# Substitutions in an antibody Fv against a bacterial cytochrome c domain

The target, a bacterial cytochrome c domain-containing protein: MAVGVSQAGKTSVEYGKQLFSDKGLAGSTNDKSCSSCHAQGKGLEKSGKNPKLVAAINQCVTDQLGGEKIDGRSAEIRSLKMYIETLTGPAK

The starting antibody Fv: VH: QVQLQESGPGLVAPSQSLSITCTVSGFSLTDKNVNWVRQPPGKGLEWLGMIKYDGDTLYNSALKSRLSISKDNSKSQVFLKMNSLHTDDTARYYCARRLHSFIAYWGQGTTLTVSS VL: DIVLTQSPASLSASVGETVTITCRASGNVNNFLAWYQQKQGKSPQLLVYYTKFLDDGVPSRFSGSGSGTQYSLKINSLQPDDFGSYYCQHKYSYLITFGGGTKLEIK

A model of the two together, with the target as the first chain:
């Protein structure tokens, strides 16, 4: 039937972490991942509060990673946002 | 729904060329990459290559000299061509779409037999 | 390049049994490892990715584990529908590599 269709239920920080370090994220093939440029959260310190974070993620995916756009309502985007939130430092 | 369906010649003589068509639906070839995988009878899976949404191609280095992948975005078709066929190229050929580093959507596959 | 070695190559088991299939990588694959099921005459289907995440619709009696170079797929309480072939898979750079497969047959 709908075998092979990616589905919900896996949204988590752990899934986000896997996606963040996957050099194949969104089908990308340029041997880069989010973590290649953002090791240890570099440059993401305030990104968890960005209201346009989905658009920013997809801009990086397409322009920097050479990957396909990710659906903004997907478990992948939700998990990436959750993981990026853990990389945003504690507020003072 | 994402669907991929392969069609090919079924039987081809050695030294000839193969052309297999993958017809896709549920997504645009300008948005998504398409991969090719084959499986010889009774054996495992071998990734052949891919064509990216922007038209760039990547190939398995072991087969690179004999493979060509192209597409027609407006017809939702991807083409696998292979030259200089030998009997070891007998296999079921799949087109497929990735989920990140993995393959989540597979066509039904089409069998190619290379025989005199 | 990474070579994936599966064991056993074939395995016979009865409905209700628990089996474990292994995949050894020639180098560290850092949990970027998937498992596929292929029933006779059908296309492969993704079961598990990133070592342990089940694809949607995959029964919870399937579980994946491992790290580094050693990975396993465990199938608890085998059902008739579970018989077929299983493949592990990794991607290095743009190259997708599959294991040689494990054939699971009814006893």
């Amino acid at each position: 039937m709908a075998v092979g269709v990616s589905q919900a239920g896996k949204t988590s920080v752990e899934y986000g972490k896997q996606l963040f370090s996957d050099k194949g994220l969104a089908g990308s093939t340029n041997d880069k991942s989010c973590s290649s440029c953002h090791a240890q959260g570099k440059g993401l310190e305030k990104s968890g509060k960005n209201p346009k974070l989905v658009a920013a993620i997809n801009q990086c995916v397409t322009d920097q990673l050479g990957g396909e756009k990710i659906d903004g309502r997907s478990a992948e985007i939700r998990s990436l946002k959750m993981y990026i939130e853990t990389l945003t430092g504690p507020a003072k | 729904q994402v669907q991929l369906q392969e069609s090919g010649p079924g039987l081809v003589a050695p030294s000839q060329s193969l052309s297999i068509t993958c017809t896709v639906s549920g997504f645009s070839l300008t948005d998504k990459n398409v991969n090719w995988v084959r499986q010889p009878p009774g054996k495992g899976l071998e990734w052949l290559g891919m064509i990216k949404y922007d038209g760039d191609t990547l190939y398995n280095s072991a087969l690179k000299s004999r493979l060509s992948i192209s597409k027609d975005n407006s017809k939702s078709q991807v083409f696998l061509k292979m030259n200089s066929l030998h009997t070891d190229d007998t296999a079921r050929y799949y087109c497929a779409r990735r989920l990140h580093s993995f393959i989540a959507y597979w066509g039904q596959g089409t069998t190619l037999t290379v025989s005199s | 390049d990474i070579v994936l070695t599966q064991s056993p190559a074939s395995l016979s088991a009865s409905v209700g049994e628990t089996v474990t299939i292994t995949c050894r990588a020639s180098g560290n694959v850092n949990n970027f490892l998937a498992w596929y099921q292929q029933k006779q005459g059908k296309s492969p289907q993704l079961l598990v990715y990133y070592t342990k995440f089940l694809d949607d619709g995959v029964p919870s009696r399937f579980s994946g584990s491992g790290s580094g170079t050693q990975y396993s797929l465990k199938i608890n309480s085998l059902q008739p529908d579970d018989f077929g072939s299983y493949y592990c898979q990794h991607k290095y750079s743009y190259l997708i590599t599959f294991g040689g497969g494990t054939k699971l047959e009814i006893k």

The site combined helical target residues, including E14, Y15, Q18, L19 and E76, with loops around Q7 to S12, D22 to T29 and G66 to S74. Initially, the antibody's light chain covered the Y15 helix, CDR-H3 reached the loop around G24, and CDR-H1 met E68 and K69.

All structures and binding effects here were predicted by computation, and none was measured. Numbering runs sequentially along each chain, without an antibody numbering scheme. Each mutant was compared with the parent sequence, meaning the best design up to that point.

## Light-chain D to E at position 56

With D to E at light-chain position 56, the mutant was expected to bind about as well as the parent sequence. The CDR-L2 aspartate had rested against target Q7, whereas the longer glutamate only grazed it. Keeping the charge while extending the reach brought no evident benefit, and the substitution was dropped.

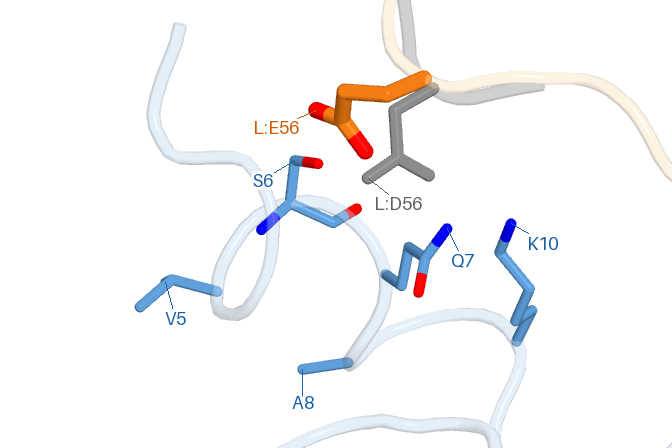
Light-chain D to E at position 56 near target Q7, A8 and K10, with the old side chain gray, the new one orange and target residues blue. Only one of the repeated predictions is pictured each time, with dashes for its possible hydrogen bonds; only those that persist from model to model count as bonds in the text.

## Light-chain D to N at position 56

Substituting D to N at the same position also left predicted binding essentially unchanged. Asparagine gave up the charge and the contact with target Q7, merely brushing K10. Neither charge nor exact length seemed important here, and aspartate stayed.

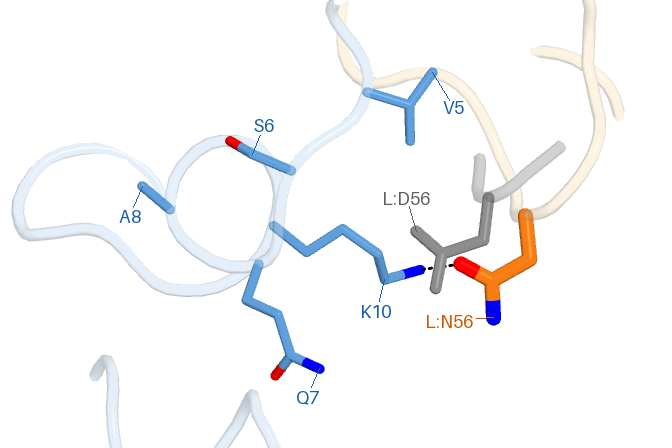
Light-chain D to N at position 56, beside target Q7, A8 and K10.

## Light-chain Y to N at position 50

The mutant with Y to N at light-chain position 50 was expected to be a weaker binder. This CDR-L2 tyrosine had lain against target Y15, Q18, L19 and D22 and hydrogen-bonded to D22. The mutant could not be placed reliably, so its contacts were unknown, but a small amide probably could not replace a broad ring across the helix. Tyrosine was retained.

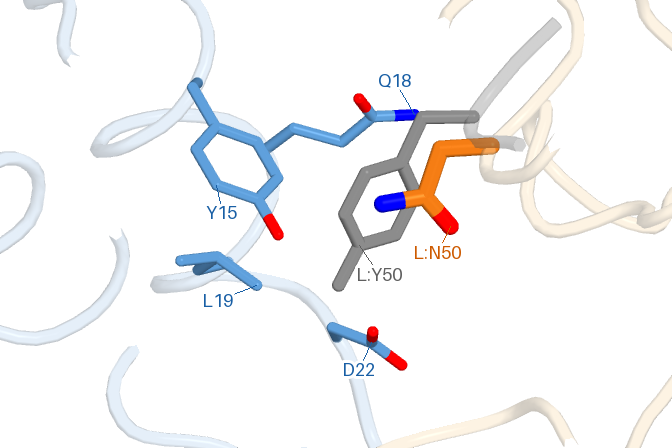
Light-chain Y to N at position 50, with target Y15, Q18, L19 and D22.

## Heavy-chain K to R at position 32

K to R at heavy-chain position 32 gave a binder of similar expected strength. In CDR-H1, arginine preserved the lysine's packing against target E68 and its hydrogen bond to the K69 backbone, but not its salt bridge with E68. That suggested the bridge was dispensable, although the parent sequence stood.

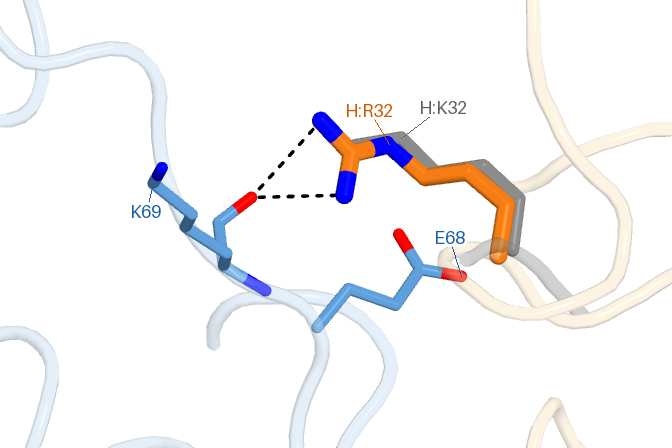
Heavy-chain K to R at position 32, next to target E68 and K69.

## Heavy-chain H to N at position 100

A stronger binder was expected from H to N at heavy-chain position 100. Histidine in CDR-H3 had touched target L19, L25 and E76 and hydrogen-bonded to the A26 backbone. Asparagine kept just the L25 contact and the A26 bond.

Elsewhere, heavy-chain K52 and Y53 gained hydrogen bonds to the backbones of target G66 and G67, respectively, while heavy-chain R98 lost one to target S28. The smaller side chain may have let CDR-H2 settle closer. This mutant became the parent sequence.

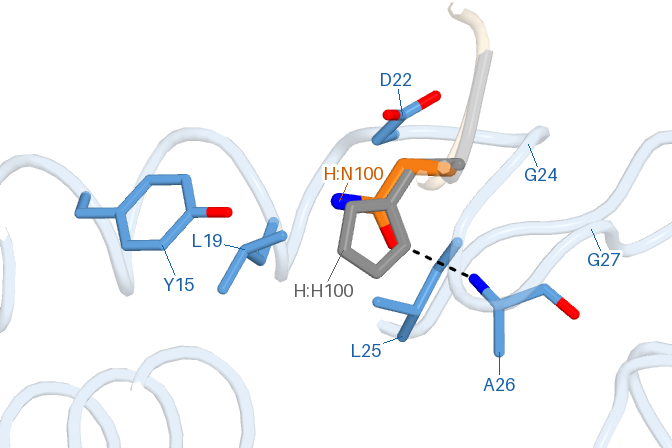
Heavy-chain H to N at position 100, among target Y15, L19, D22 and G24 to G27.

## Heavy-chain K to D at position 32 and K to N at 52, with light-chain K to H at 91

Combining heavy-chain K to D at position 32, heavy-chain K to N at 52 and light-chain K to H at 91 produced what was expected to be a much weaker binder. Heavy-chain K32 had engaged target E68 and K69, heavy-chain K52 had bonded to target T29 and G66, and light-chain K91 had skimmed target K23, G24 and S28.

No dependable binding arrangement emerged for the mutant. Removing three positive charges and placing an acid near target E68 may have been unfavorable, but no single substitution could be blamed. All three were discarded.

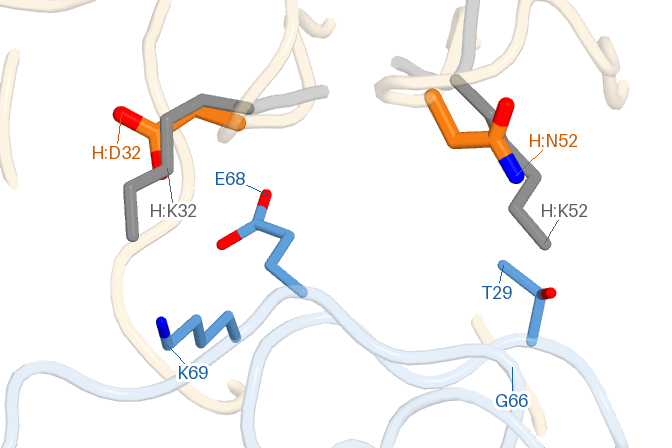
Heavy-chain K to D at position 32 and K to N at 52, laid onto the earlier design's pose near target T29, G66, E68 and K69.

## Light-chain S to G at position 93

Expected binding held steady with S to G at light-chain position 93. Both serine and glycine made only glancing contact with target D31, so this CDR-L3 hydroxyl apparently contributed little. Heavy-chain R98 lost a hydrogen bond to the target G24 backbone without evident cost. The parent sequence was unchanged.

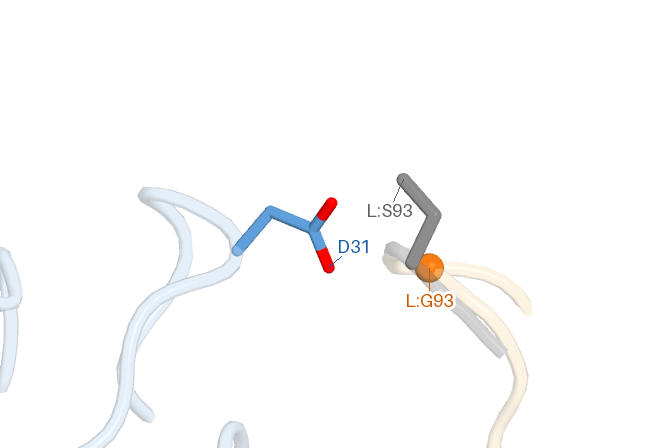
Light-chain S to G at position 93, near target D31.

## Heavy-chain N to R at position 33

N to R at heavy-chain position 33 was expected to make a weaker binder. The CDR-H1 asparagine had hydrogen-bonded to the target G27 backbone, nestled against target E68 and bonded to it through its own backbone. Arginine replaced all this with contact at target T29.

Heavy-chain K32, K52 and Y53 also lost their bonds to the backbone of the target's G66 to K69 stretch. The long side chain probably did not fit between the target loops, and asparagine stayed.

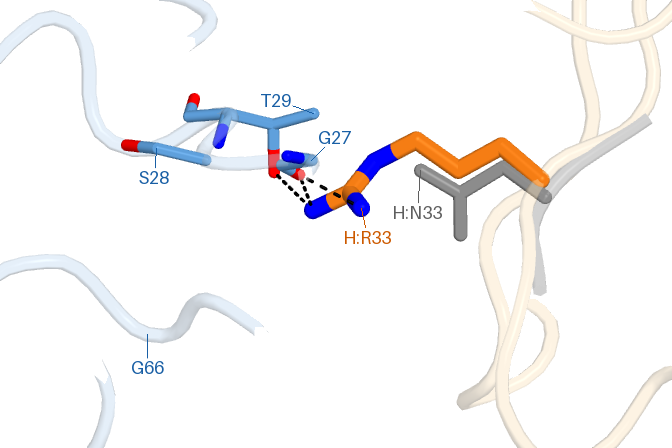
Heavy-chain N to R at position 33, with the old binder laid onto the new pose near target G27, S28, T29 and G66.

## Heavy-chain S to T at position 101

With S to T at heavy-chain position 101, the mutant was expected to be a weaker binder. Serine in CDR-H3 had hydrogen-bonded to target D22 and the G24 backbone. Threonine kept only the D22 bond, and heavy-chain R98 lost its bond to target G24 too. In this arrangement, the added methyl group may have hindered a close approach to the loop. The mutant was set aside.

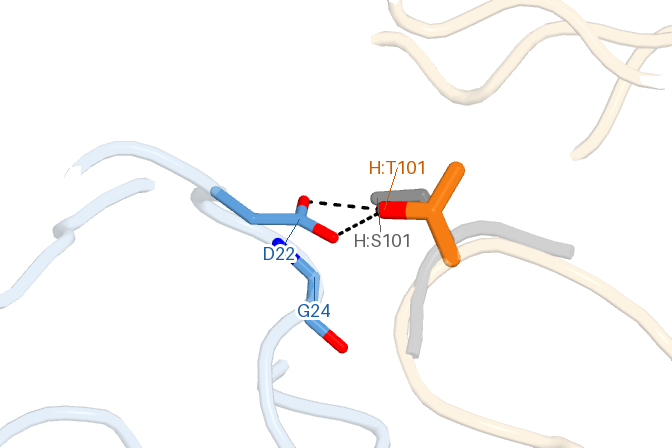
Heavy-chain S to T at position 101, beside target D22 and G24.

## Heavy-chain K to Y at position 32 and S to T at 101, with light-chain S to G at 93

Together, heavy-chain K to Y at position 32, heavy-chain S to T at 101 and light-chain S to G at 93 were expected to give a stronger binder. The antibody shifted on the target. Heavy-chain Y32 leaned against target K69, giving up the lysine's salt bridge and hydrogen bond. Heavy-chain T101 bonded to target Y15 and, through its backbone, E76, instead of D22 and G24. Light-chain G93 lightly brushed target G24.

Heavy-chain D31 gained packing and a backbone-to-backbone bond with target K69, and heavy-chain Y53 moved its bond from target G67 to T62. Heavy-chain N33 lost its bond to target G27, and heavy-chain M50 left target T29.

Threonine alone had been unfavorable and glycine neutral, while tyrosine was never tested alone. The gain therefore belonged to the combination, perhaps because the shift gave threonine new partners. All three entered the parent sequence.

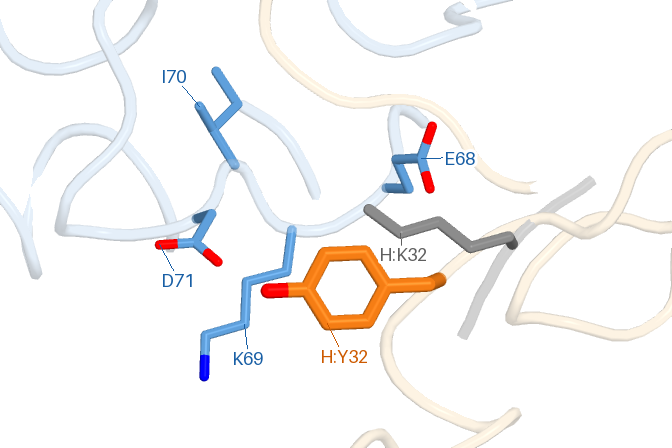
Heavy-chain K to Y at position 32, with target E68, K69, I70 and D71.

## Light-chain D to E at position 55

D to E at light-chain position 55 was expected to yield neither a stronger nor a weaker binder. The CDR-L2 aspartate had no consistent target contact, and glutamate scarcely reached target A8. The position seemed too peripheral for the extra length to matter, and aspartate remained.

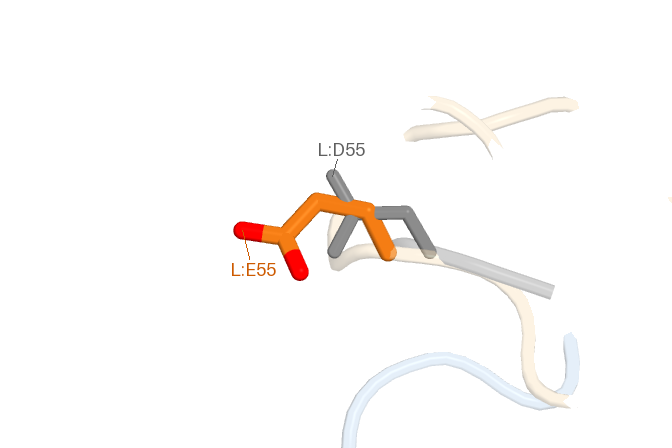
Light-chain D to E at position 55, with no target residue close enough to be drawn.

## Heavy-chain D to P at position 31

The mutant carrying D to P at heavy-chain position 31 was expected to match the parent sequence. Proline preserved both the packing and the backbone-to-backbone bond with target K69. Since proline has no backbone NH, that bond presumably used its carbonyl, which would explain why the acidic side chain was dispensable. The substitution was not adopted.

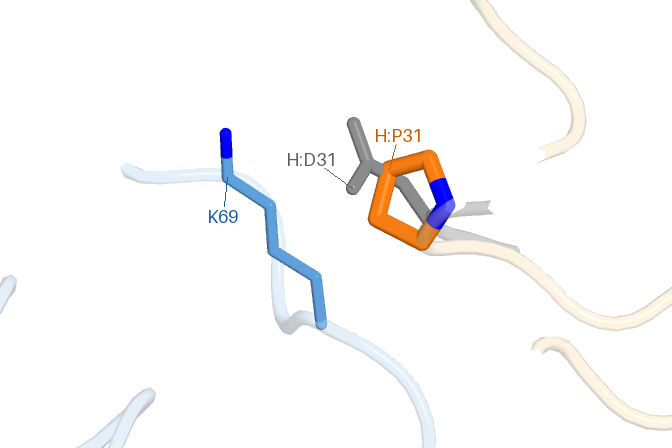
Heavy-chain D to P at position 31, against target K69.

## Heavy-chain N to L at position 33

A much weaker binder was expected from N to L at heavy-chain position 33. Asparagine had still been packed against target E68 and bonded to it through the backbone, whereas the leucine mutant had no trustworthy placement. A bulkier, nonpolar group probably suited this polar spot poorly, and it was rejected.

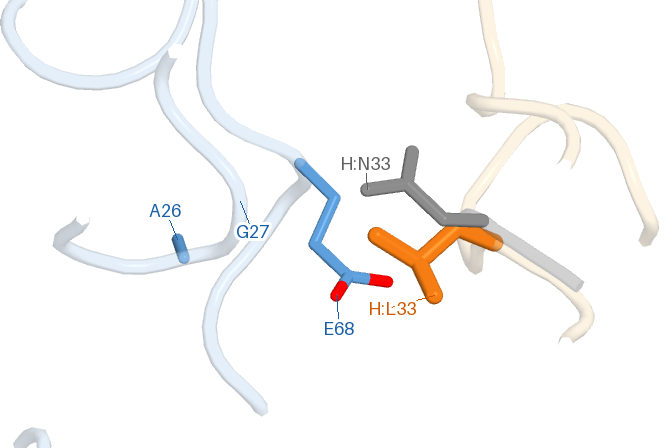
Heavy-chain N to L at position 33, laid onto the earlier design's pose near target A26, G27 and E68.

## Heavy-chain N to K at position 33

N to K at heavy-chain position 33 was likewise expected to give a much weaker binder. Lysine might in principle have paired with the asparagine's partner, target E68, but the modelled complex was too uncertain to interpret. Arginine, leucine and lysine are all larger than asparagine, making limited room a plausible common cause. Asparagine was kept.

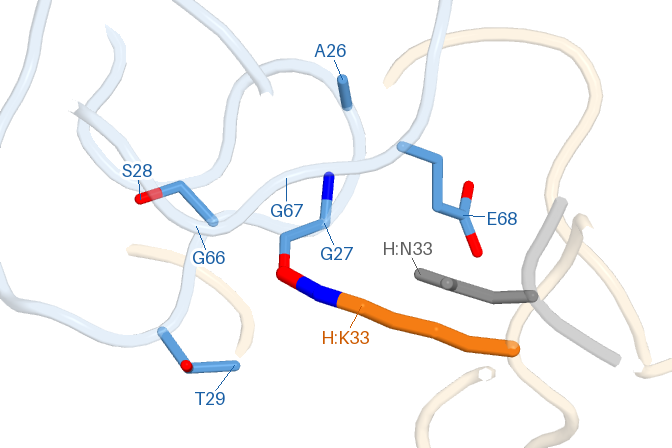
Heavy-chain N to K at position 33, with target A26 to T29 and G66 to E68.

## Heavy-chain Y to M at position 32

Y to M at heavy-chain position 32 made little difference to expected binding. Methionine lay against target K69 as tyrosine had, although heavy-chain L99 lost contact with target D71 and S74. An aromatic ring thus seemed unnecessary for covering the lysine's hydrocarbon stem. Tyrosine stayed in the parent sequence.

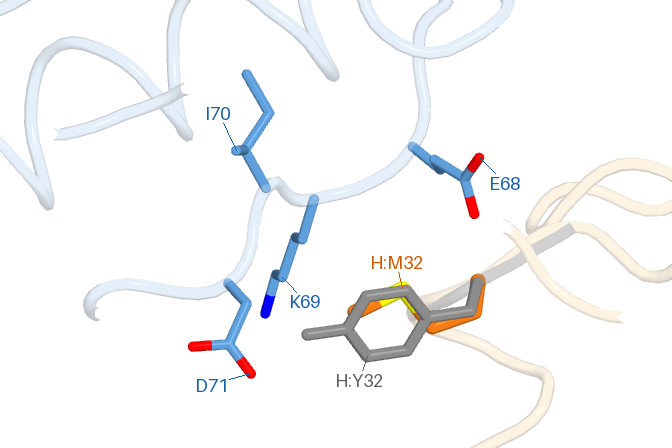
Heavy-chain Y to M at position 32, alongside target E68 to D71.

## Heavy-chain L to F at position 99

With L to F at heavy-chain position 99, the mutant was expected to be a stronger binder. Leucine in CDR-H3 had contacted target D71 and S74, and phenylalanine kept both while also reaching A8. Heavy-chain N33 and T101 gained hydrogen bonds to target E68 and E76, respectively, and light-chain D56 met target A8. The larger ring probably filled the space between two target loops and steadied nearby contacts. This mutant became the parent sequence.

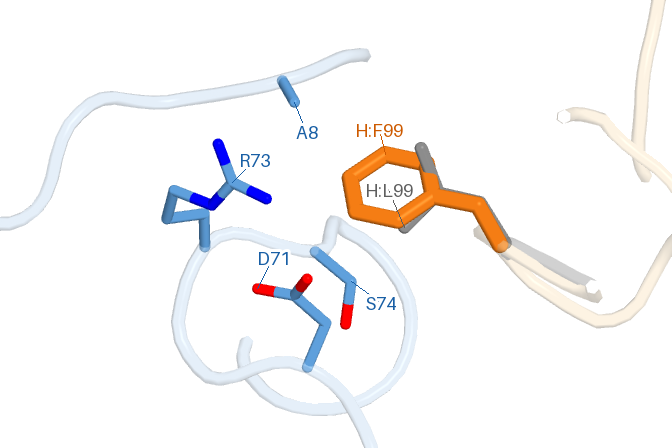
Heavy-chain L to F at position 99, among target A8, D71, R73 and S74.

## Light-chain F to Y at position 53

F to Y at light-chain position 53 was expected to give an equally strong binder. Both CDR-L2 rings rested against target K10 and Y15. Tyrosine added a hydrogen bond to target S12, but light-chain Y50 lost one to target E14, possibly cancelling the gain. Phenylalanine was retained.

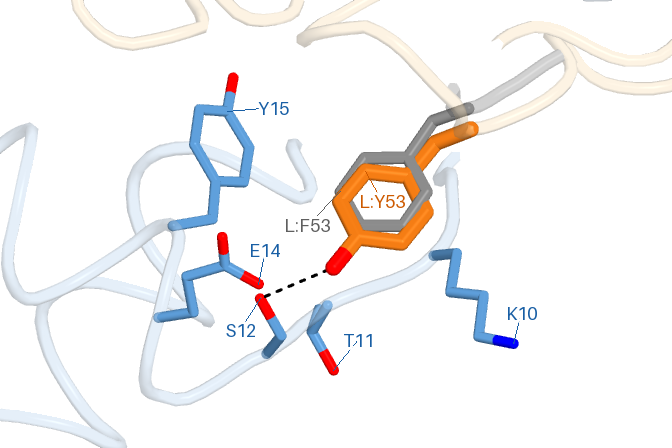
Light-chain F to Y at position 53, with target K10, T11, S12, E14 and Y15.

## The final design and what the target favored

The best design overall: VH: QVQLQESGPGLVAPSQSLSITCTVSGFSLTDYNVNWVRQPPGKGLEWLGMIKYDGDTLYNSALKSRLSISKDNSKSQVFLKMNSLHTDDTARYYCARRFNTFIAYWGQGTTLTVSS VL: DIVLTQSPASLSASVGETVTITCRASGNVNNFLAWYQQKQGKSPQLLVYYTKFLDDGVPSRFSGSGSGTQYSLKINSLQPDDFGSYYCQHKYGYLITFGGGTKLEIK

It carried heavy-chain K to Y at position 32, L to F at 99, H to N at 100 and S to T at 101, plus light-chain S to G at 93. It was expected to be a much stronger binder than the starting Fv, although its predicted interface was only moderately certain.

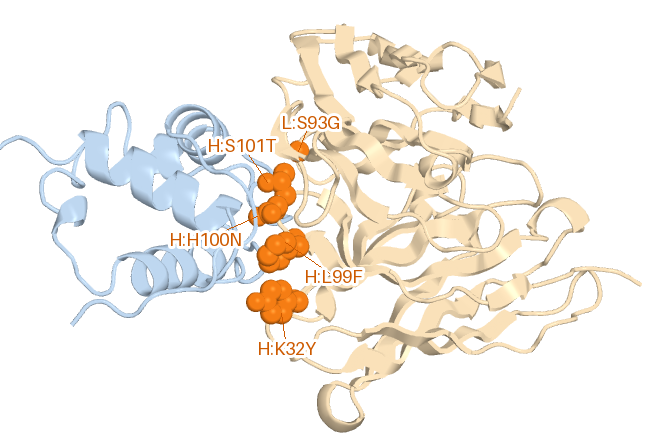
The whole final complex, with the target pale blue, the binder pale orange and side chains that differ from the start as orange spheres.

The predictions favored an aromatic cover over the target's Y15 helix, supplied by light-chain F32, Y49, Y50 and F53. In CDR-H3, they favored a large ring at 99, between target A8, D71 and S74, followed by small polar residues. Heavy-chain N100 ended up bonded to the target backbone at A8, A75 and E76, and heavy-chain T101 to target Y15 and E76, though threonine was favored only in combination.

Basic residues met the target's acids in the final model: heavy-chain R97 paired with target D71, heavy-chain R98 with target E68 and E76, and light-chain K91 with target D22. None was tested alone. Along the target's T62 to K69 stretch, heavy-chain K52 and Y53 bonded to the backbone, and heavy-chain 33 favored compact, polar asparagine. Heavy-chain 31 and 32 and light-chain 55, 56 and 93 tolerated the single substitutions tried.

The predictions argued against larger side chains at heavy-chain 33, against replacing the ring at light-chain 50 with a small amide, and against the joint replacement of the lysines at heavy-chain 32 and 52 and light-chain 91.